The target was nitrogen regulatory protein P-II from Flavobacteriaceae.

Target sequence: MKLLLITAVSDFEKEIKQLLKKVNVKSYSYNNVKGVSNTTTEELNSNWFGAEHIENDSVVFYVFVDKEKVDHFFEQVHLFNSKLDSVSKIHLASFNIEKHN

Starting binder sequence: SREEIIAFLKQLEIQVEKIIAKVESGEALGIIHHLIRLISQKVDQYKDKPNFQKIVELARRMAAEKSEDYEVLLKQLKKFLKNVRKLLREVEN

Predicted complex (target, then binder):
């Protein structure tokens, strides 16, 4: 079993739920947060939407998943992010769990 | 400067045309709403310029729109684009 931490702008909340459903993840928790990013000069020059400092309404998901679903979920997130051109993407990390119930 | 405003409006026109194409192709609503919110943020940089007031108002309306109806979004985007083009012509003259 792995823990997935998923962060994104709140605009993507429904889409994240759909991606989780697509890999047959049935339960998760999420909450609203403020997300902050500081953008490099190079990123600002290459992205018309870029800003030096951005604070956004964001969402965090906490997902306990079977190990075998992790790679498929990463693929689905990668495909979603590939549609985003130069805008904010879904951020995803997988963690080992030392002990779980 | 006038040159900076013209460059901004030309880029704004390009980005709105891209969003319209995404709506017409049935792109995920979260992506469309996110891009519209980014448009509104960019246009808000000019909220204190009198000749920008119409497009600032329209952008804020689009960003507040919660509809999941693509036709509603498309109608709003086309109206916004018309007003961006109008302002660009006025600034270029």
């Amino acid at each position: 079993m792995k823990l997935l931490l998923i962060t994104a702008v709140s605009d993507f909340e429904k889409e994240i739920k759909q991606l989780l459903k697509k890999v047959n993840v049935k339960s998760y928790s999420y909450n609203n947060v403020k997300g902050v990013s500081n953008t490099t000069t190079e990123e600002l020059n290459s992205n018309w939407f870029g800003a030096e400092h951005i604070e956004n309404d964001s969402v965090v998901f906490y997902v306990f998943v079977d190990k075998e679903k992790v790679d498929h979920f990463f693929e689905q997130v990668h495909l979603f992010n590939s549609k985003l051109d130069s805008v904010s993407k879904i951020h995803l990390a997988s963690f080992n769990i030392e002990k779980h119930n | 400067s006038r040159e900076e405003i013209i460059a901004f409006l030309k880029q704004l026109e390009i980005q709105v045309e891209k969003i319209i194409a995404k709506v017409e192709s049935g792109e995920a609503l979260g992506i469309i709403h996110h891009l519209i919110r980014l448009i509104s943020q960019k246009v808000d940089q000019y909220k204190d310029k009198p000749n920008f007031q119409k497009i600032v108002e329209l952008a804020r309306r689009m960003a507040a729109e919660k509809s999941e109806d693509y036709e509603v979004l498309l109608k709003q985007l086309k109206k916004f684009l018309k007003n961006v083009r109008k302002l660009l012509r006025e600034v270029e003259n």

All structures and binding effects described here were computed, not measured in an experiment.

## Step 1: Lys22Ile

Lys22Ile replaced a lysine in the binder's first helix that formed a salt bridge with target Asp85. With this edit, predicted binding was looser. Isoleucine found no lasting partner, so the lost charge pair probably explained the drop. The starting design remained the parent sequence.

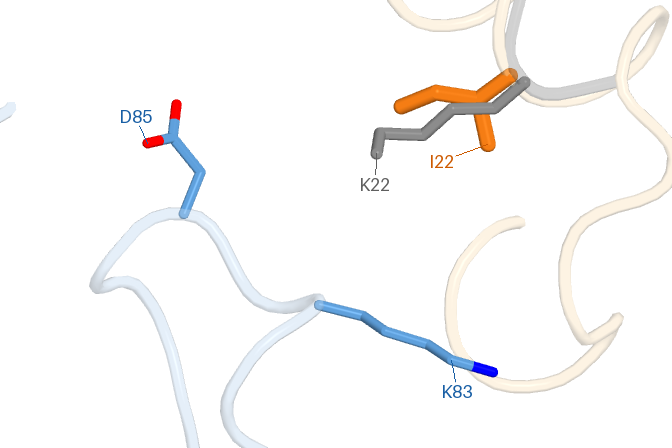
Lys22Ile near target Lys83 and Asp85, with the old side chain gray, the new one orange and target residues blue. Dashes in these pictures mark polar contacts in a single prediction; the text goes by what most predictions agree on, which may be fewer bonds.

## Step 2: Leu35Tyr

Leu35Tyr changed a second-helix residue that rested against target Phe49 and Val87. The variant was predicted to engage the target more strongly than the parent sequence did, and was kept. Tyrosine held on to Phe49, gave up Val87 and hydrogen-bonded to both the backbone and side chain of target Asp85. These bonds likely outweighed the lost packing, which included binder Ile39 against target Trp48.

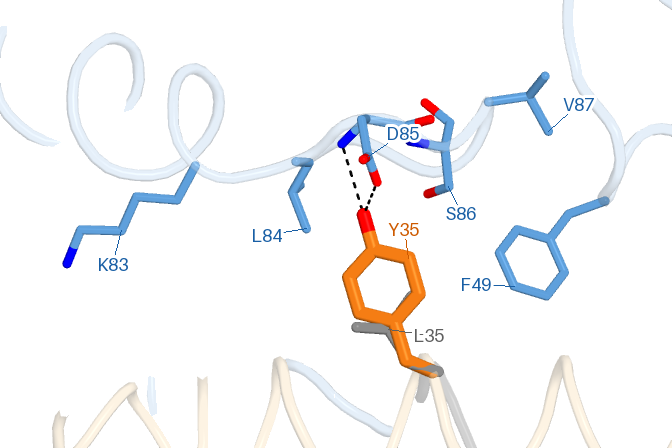
Leu35Tyr with target Phe49, Asp85 and Val87.

## Step 3: Phe8Tyr, Gln15Met, Arg37Tyr

In the binder's first helix, Phe8 touched target Trp48, and Gln15 touched Trp48 and Phe49. In its second, Arg37 formed a salt bridge with target Asp11 and a hydrogen bond with Asn56. The three edits sent predicted binding far below that of the parent sequence.

Tyr8 and Met15 retained their partners, but Tyr37 only grazed its own. Losing arginine was the likeliest cause, even though binder Lys66 now paired with Asp11, but no edit was isolated.

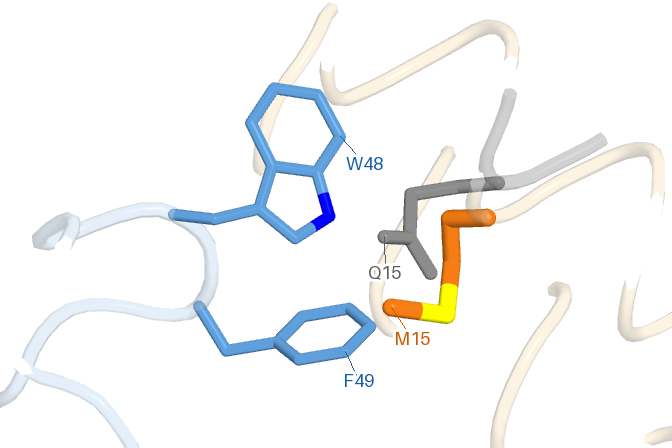
Gln15Met with target Trp48 and Phe49.

## Step 4: His34Tyr

His34Tyr replaced a second-helix histidine that lay against target Val9, Asp11 and Phe12 and hydrogen-bonded to Asp11. The computed affinity exceeded that of the parent sequence, and the edit was carried forward.

Tyrosine extended the packing to target Val87 and Ser88 and bonded to the Ser88 backbone instead of Asp11, so its longer reach seemed to suit the site. Elsewhere, binder Lys22 bonded to the target's Lys83 backbone and binder Ile39 regained target Trp48, while binder Lys42 left target Phe49.

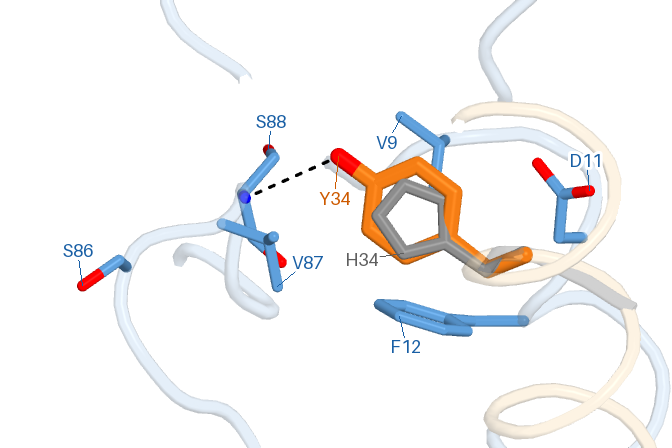
His34Tyr with target Val9, Asp11, Phe12, Val87 and Ser88.

## Step 5: Gln15Asn

Gln15Asn shortened a first-helix side chain that touched target Trp48 and Phe49. Following the edit, the target was predicted to be bound about as well as by the parent sequence. Asparagine still reached both residues, and binder Lys42 regained Phe49. The extra length appeared dispensable, but the edit was not kept.

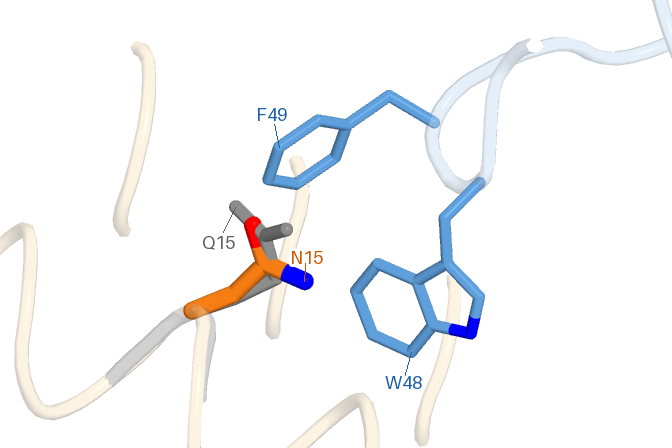
Gln15Asn beside target Trp48 and Phe49.

## Step 6: Lys42Tyr

Lys42Tyr replaced a second-helix lysine that lay along target Trp48 and hydrogen-bonded to its backbone. The edit appeared to leave modelled affinity far lower.

Tyrosine contacted target Trp48 and Phe49 but made no backbone bond. Binder Gln15 and Tyr35 both lost Phe49, and binder Lys22 lost its bond to target Lys83. The ring probably disturbed its neighbours as well as removing a polar anchor.

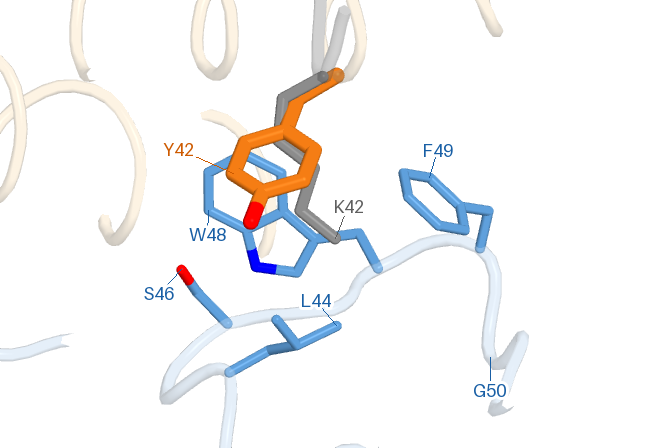
Lys42Tyr with target Leu44, Trp48, Phe49 and Gly50.

## Step 7: Lys42Phe

Lys42Phe removed the same lysine from its place against target Trp48 and that residue's backbone. Introducing it gave far looser predicted binding.

Phenylalanine settled against target Leu44 and Phe49. Binder Leu12 lost Trp48, and binder Tyr35 and Leu38 lost Phe49. Both rings thus sacrificed the backbone bond and nearby packing, suggesting that this site suited a slender, flexible hydrogen-bond donor. Lys42 stayed.

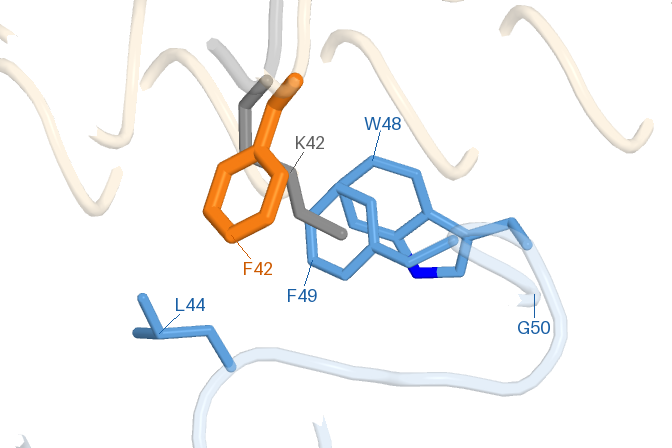
Lys42Phe with target Leu44, Trp48, Phe49 and Gly50.

## Step 8: Phe8Val

Phe8Val removed a first-helix ring that leaned on target Trp48. The variant was predicted to engage the target about as strongly as the parent sequence did. Valine scarcely reached Trp48, and binder Ile39 lost touch with it, so those contacts probably contributed little. Phe8 was retained.

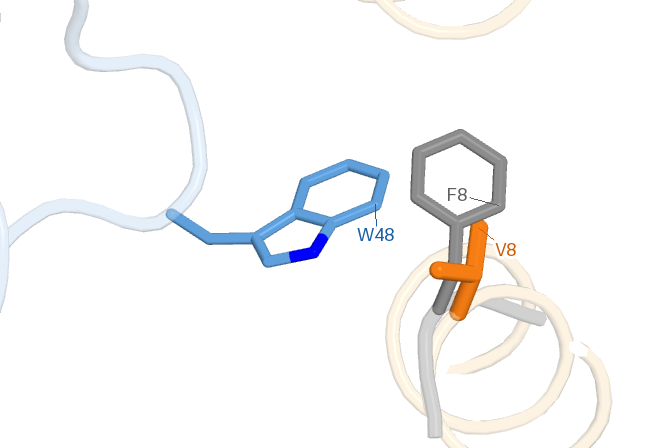
Phe8Val beside target Trp48.

## Step 9: Tyr34Phe, Ile39Met, Glu68Gln

Binder Tyr34 filled the site around target Phe12 and bonded to the Ser88 backbone. Binder Ile39 touched target Trp48 and Phe49, and Glu68, in a binder loop, paired with target Lys14. With all three edited, computed binding was down against the parent sequence.

Phe34 kept its packing and added target Leu84, but lacked the hydroxyl for the backbone bond. Met39 only brushed Phe49, as Gln68 did Lys14. Binder Lys22 and Leu38 lost target Lys83 and Val87 respectively, though binder Lys42 regained Phe49. Any of these losses could have contributed.

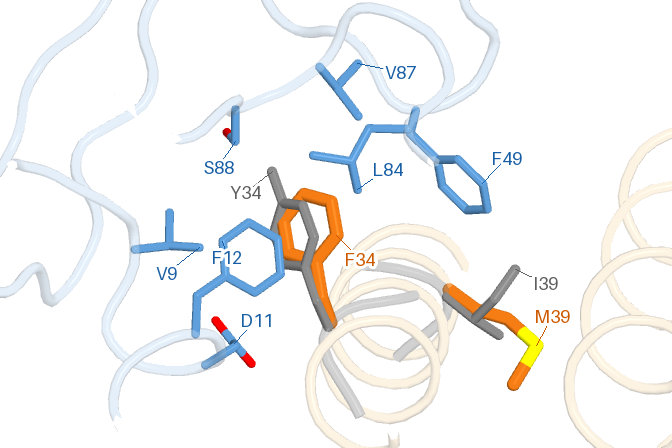
Tyr34Phe and Ile39Met with target Phe12, Phe49, Leu84 and Ser88.

## Step 10: Gln11Glu, Leu12Ala, Ala28His

Binder Gln11 and Leu12 both touched target Trp48, while Ala28, in the loop between the binder's first two helices, just grazed target Glu15. The predicted affinity conferred by these edits exceeded that of the parent sequence, and all three were kept.

Glu11 and Ala12 still met Trp48, and His28 nestled against target Glu15, Phe80 and Lys83. That broader loop contact was a plausible source of the gain, but it was not tested separately.

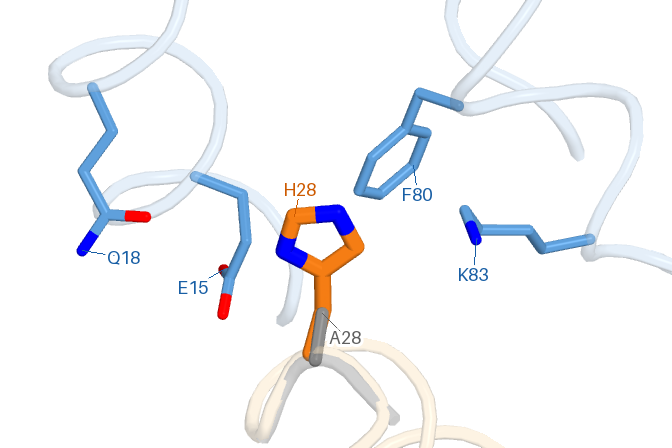
Ala28His with target Glu15, Gln18, Phe80 and Lys83.

## Step 11: His28Arg, Gly30Lys, Tyr35Met

Binder His28 touched target Glu15, Phe80 and Lys83, and the backbone of binder Gly30 bonded to Glu15. Binder Tyr35 touched target Phe49 and Val87 and bonded to the Asp85 backbone. Following the edits, the target was expected to be bound far worse than by the parent sequence.

The variant could not be placed reliably, so no contacts explained the result. Crowding at the former glycine and loss of the tyrosine hydroxyl were both possibilities.

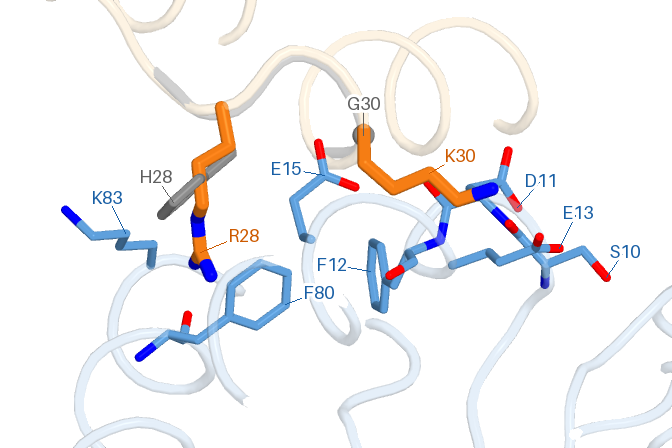
His28Arg and Gly30Lys, laid onto the parent sequence's pose, near target Phe12, Glu15, Phe80 and Lys83.

## Step 12: Glu11Trp, Gly30Lys, Lys42Ile

Binder Glu11 touched target Trp48, and binder Gly30 made its backbone bond to target Glu15. Binder Lys42 lay against target Trp48 and Phe49 and bonded to the Trp48 backbone. The edits seemed to leave predicted affinity far lower.

Again the binding arrangement was uncertain. Gly30Lys was shared with the previous step, but an isoleucine side chain could not supply the bond made by Lys42 either, so the cause remained open.

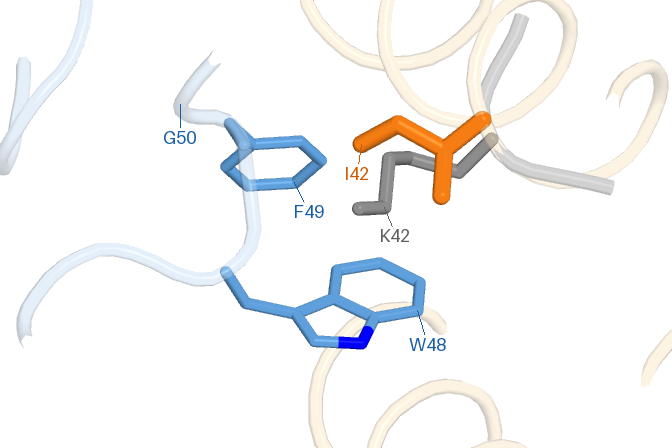
Lys42Ile, laid onto the parent sequence's pose, near target Trp48, Phe49 and Gly50.

## Step 13: Glu11Gln

Glu11Gln restored the starting residue at a binder position touching target Trp48. With this edit, predicted binding held about steady. Glutamine made the same contact, suggesting that the charge mattered little and that the gain in step 10 came from Leu12Ala, Ala28His or both. Glu11 stayed.

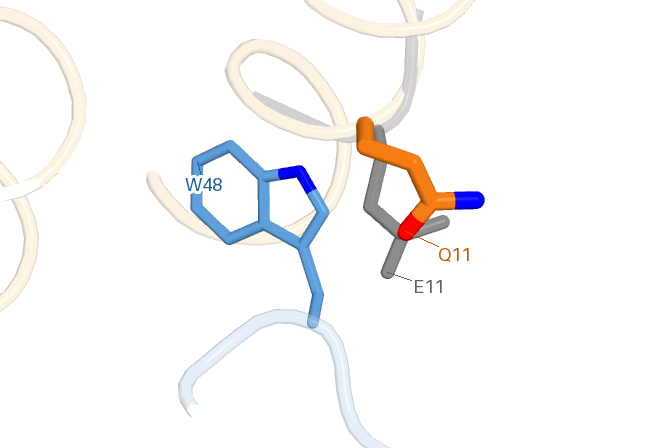
Glu11Gln beside target Trp48.

## Step 14: Ala12Leu, Gln15Asn, Tyr34His

Binder Ala12 and Gln15 touched target Trp48, with Gln15 also meeting Phe49, while binder Tyr34 bonded to the target's Ser88 backbone. The triple variant was predicted to engage the target far less strongly than the parent sequence did.

No trustworthy arrangement emerged to show why. Undoing the gain of step 4 probably contributed, but each new residue had been accommodated in an earlier design, so the combination may have mattered.

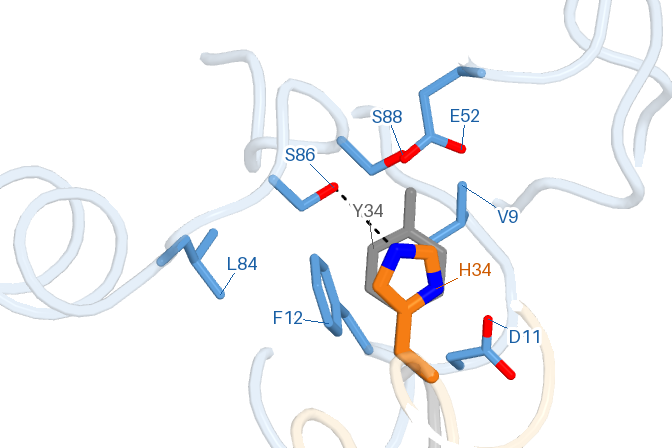
Tyr34His with target Val9, Asp11, Phe12 and Ser88.

## Step 15: Phe8Tyr, Leu38Asp, Lys42Gln

Binder Phe8 touched target Trp48, binder Leu38 sat against target Phe49 and Val87, and binder Lys42 held the Trp48 backbone. These edits put modelled binding far below that of the parent sequence.

Tyr8 kept Trp48, Asp38 kept only Phe49, and Gln42 touched target Asn47 and Trp48 without the backbone bond. Binder Tyr34 also lost its bond to target Ser88, and binder Ile39 lost Phe49. A carboxylate against a hydrophobic patch and the missing lysine were both likely costs, though their shares were unknown.

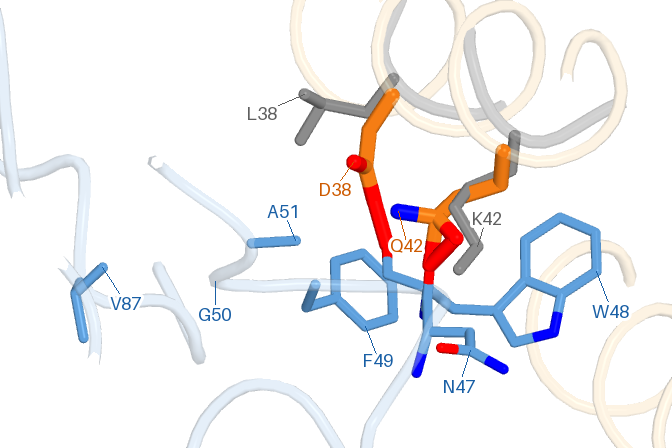
Lys42Gln and Leu38Asp with target Asn47, Trp48, Phe49 and Val87.

## Step 16: Tyr34His

Tyr34His alone replaced the binder tyrosine that touched target Val9, Asp11, Phe12, Val87 and Ser88 and bonded to the Ser88 backbone. The resulting computed affinity trailed that of the parent sequence.

Histidine bonded to Asp11 but no longer reached Ser88, supporting the reading of step 4. The drop was smaller than in step 14, implying that the other edits there had added to the loss.

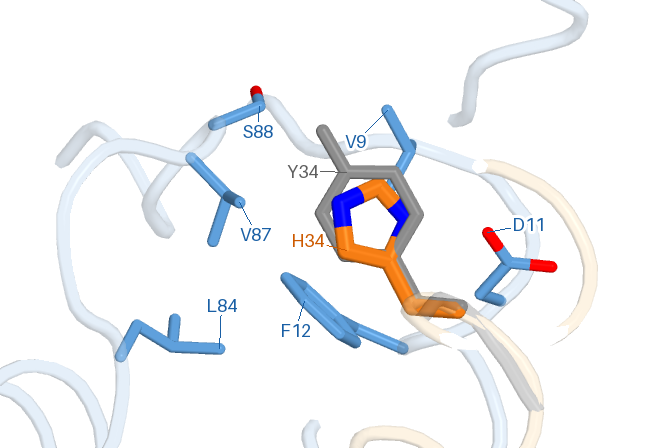
Tyr34His with target Asp11, Phe12, Val87 and Ser88.

## Step 17: Glu11Gln, His28Asp, Tyr34His

Binder Glu11 touched target Trp48, binder His28 met target Glu15, Phe80 and Lys83, and binder Tyr34 held the target's Ser88 backbone. Following the edits, the target was predicted to be bound worse than by the parent sequence.

Gln11 kept Trp48, and His34 again traded Ser88 for a bond to target Asp11. Asp28 formed a salt bridge with Lys83 but lost Phe80 and sat near the like-charged Glu15, while binder Glu27 lost Lys83. Tyr34His alone had given a comparable drop, so the effect of His28Asp was unclear.

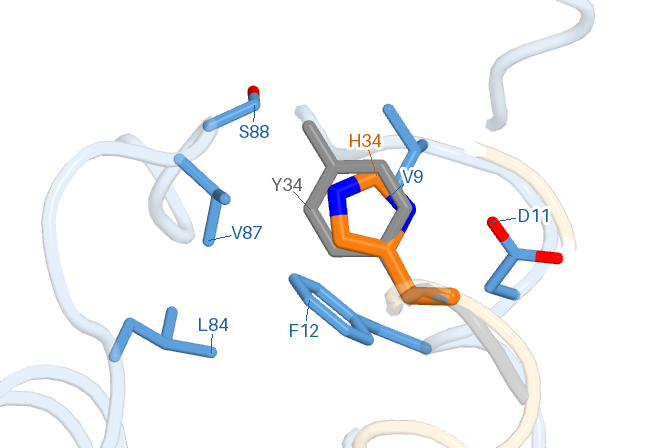
Tyr34His with target Val9, Asp11, Phe12, Leu84, Val87 and Ser88.

## The best design

The best design came from step 10 and was predicted to bind far better than the start, with a confidently modelled interface. It carried Gln11Glu, Leu12Ala, Ala28His, His34Tyr and Leu35Tyr.

Final binder sequence: SREEIIAFLKEAEIQVEKIIAKVESGEHLGIIHYYIRLISQKVDQYKDKPNFQKIVELARRMAAEKSEDYEVLLKQLKKFLKNVRKLLREVEN

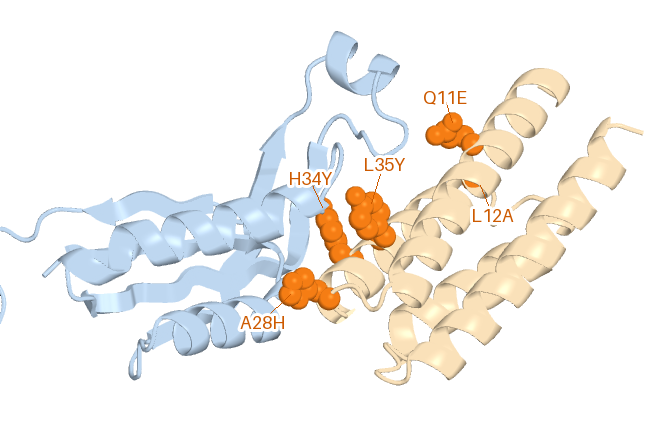
The whole final complex, with the target pale blue, the binder pale orange and side chains that differ from the start as orange spheres.

## What the predictions favored

The predictions favored an interface carried by the binder's second helix, combining hydrophobic packing with hydrogen bonds to the backbone of target loops. Tyr34 reached target Ser88, Tyr35 reached Asp85, and Lys42 reached Trp48. Each had support from single edits, which pointed to hydroxyl-bearing rings at positions 34 and 35 and a long, flexible donor at 42. Lysine was also preferred to isoleucine at binder position 22, near target Lys83 and Asp85.

Other preferences rested on contacts or combined edits. Hydrophobic binder residues Ile31, Leu38 and Ile39 covered target Phe80, Leu84, Val87, Trp48 and Phe49. Binder Arg37 and Glu68 complemented the charges of target Asp11 and Lys14, and binder His28 and Gly30 fitted beside target Glu15. The first helix was more tolerant where it faced Trp48, accepting Val8, Gln11 or Asn15 individually.

The predictions argued most clearly against aromatic rings at binder position 42 and against returning to His34 or Leu35. Lysine at 30, tyrosine at 37 and aspartate at 38 also looked best avoided, although each appeared only alongside other edits.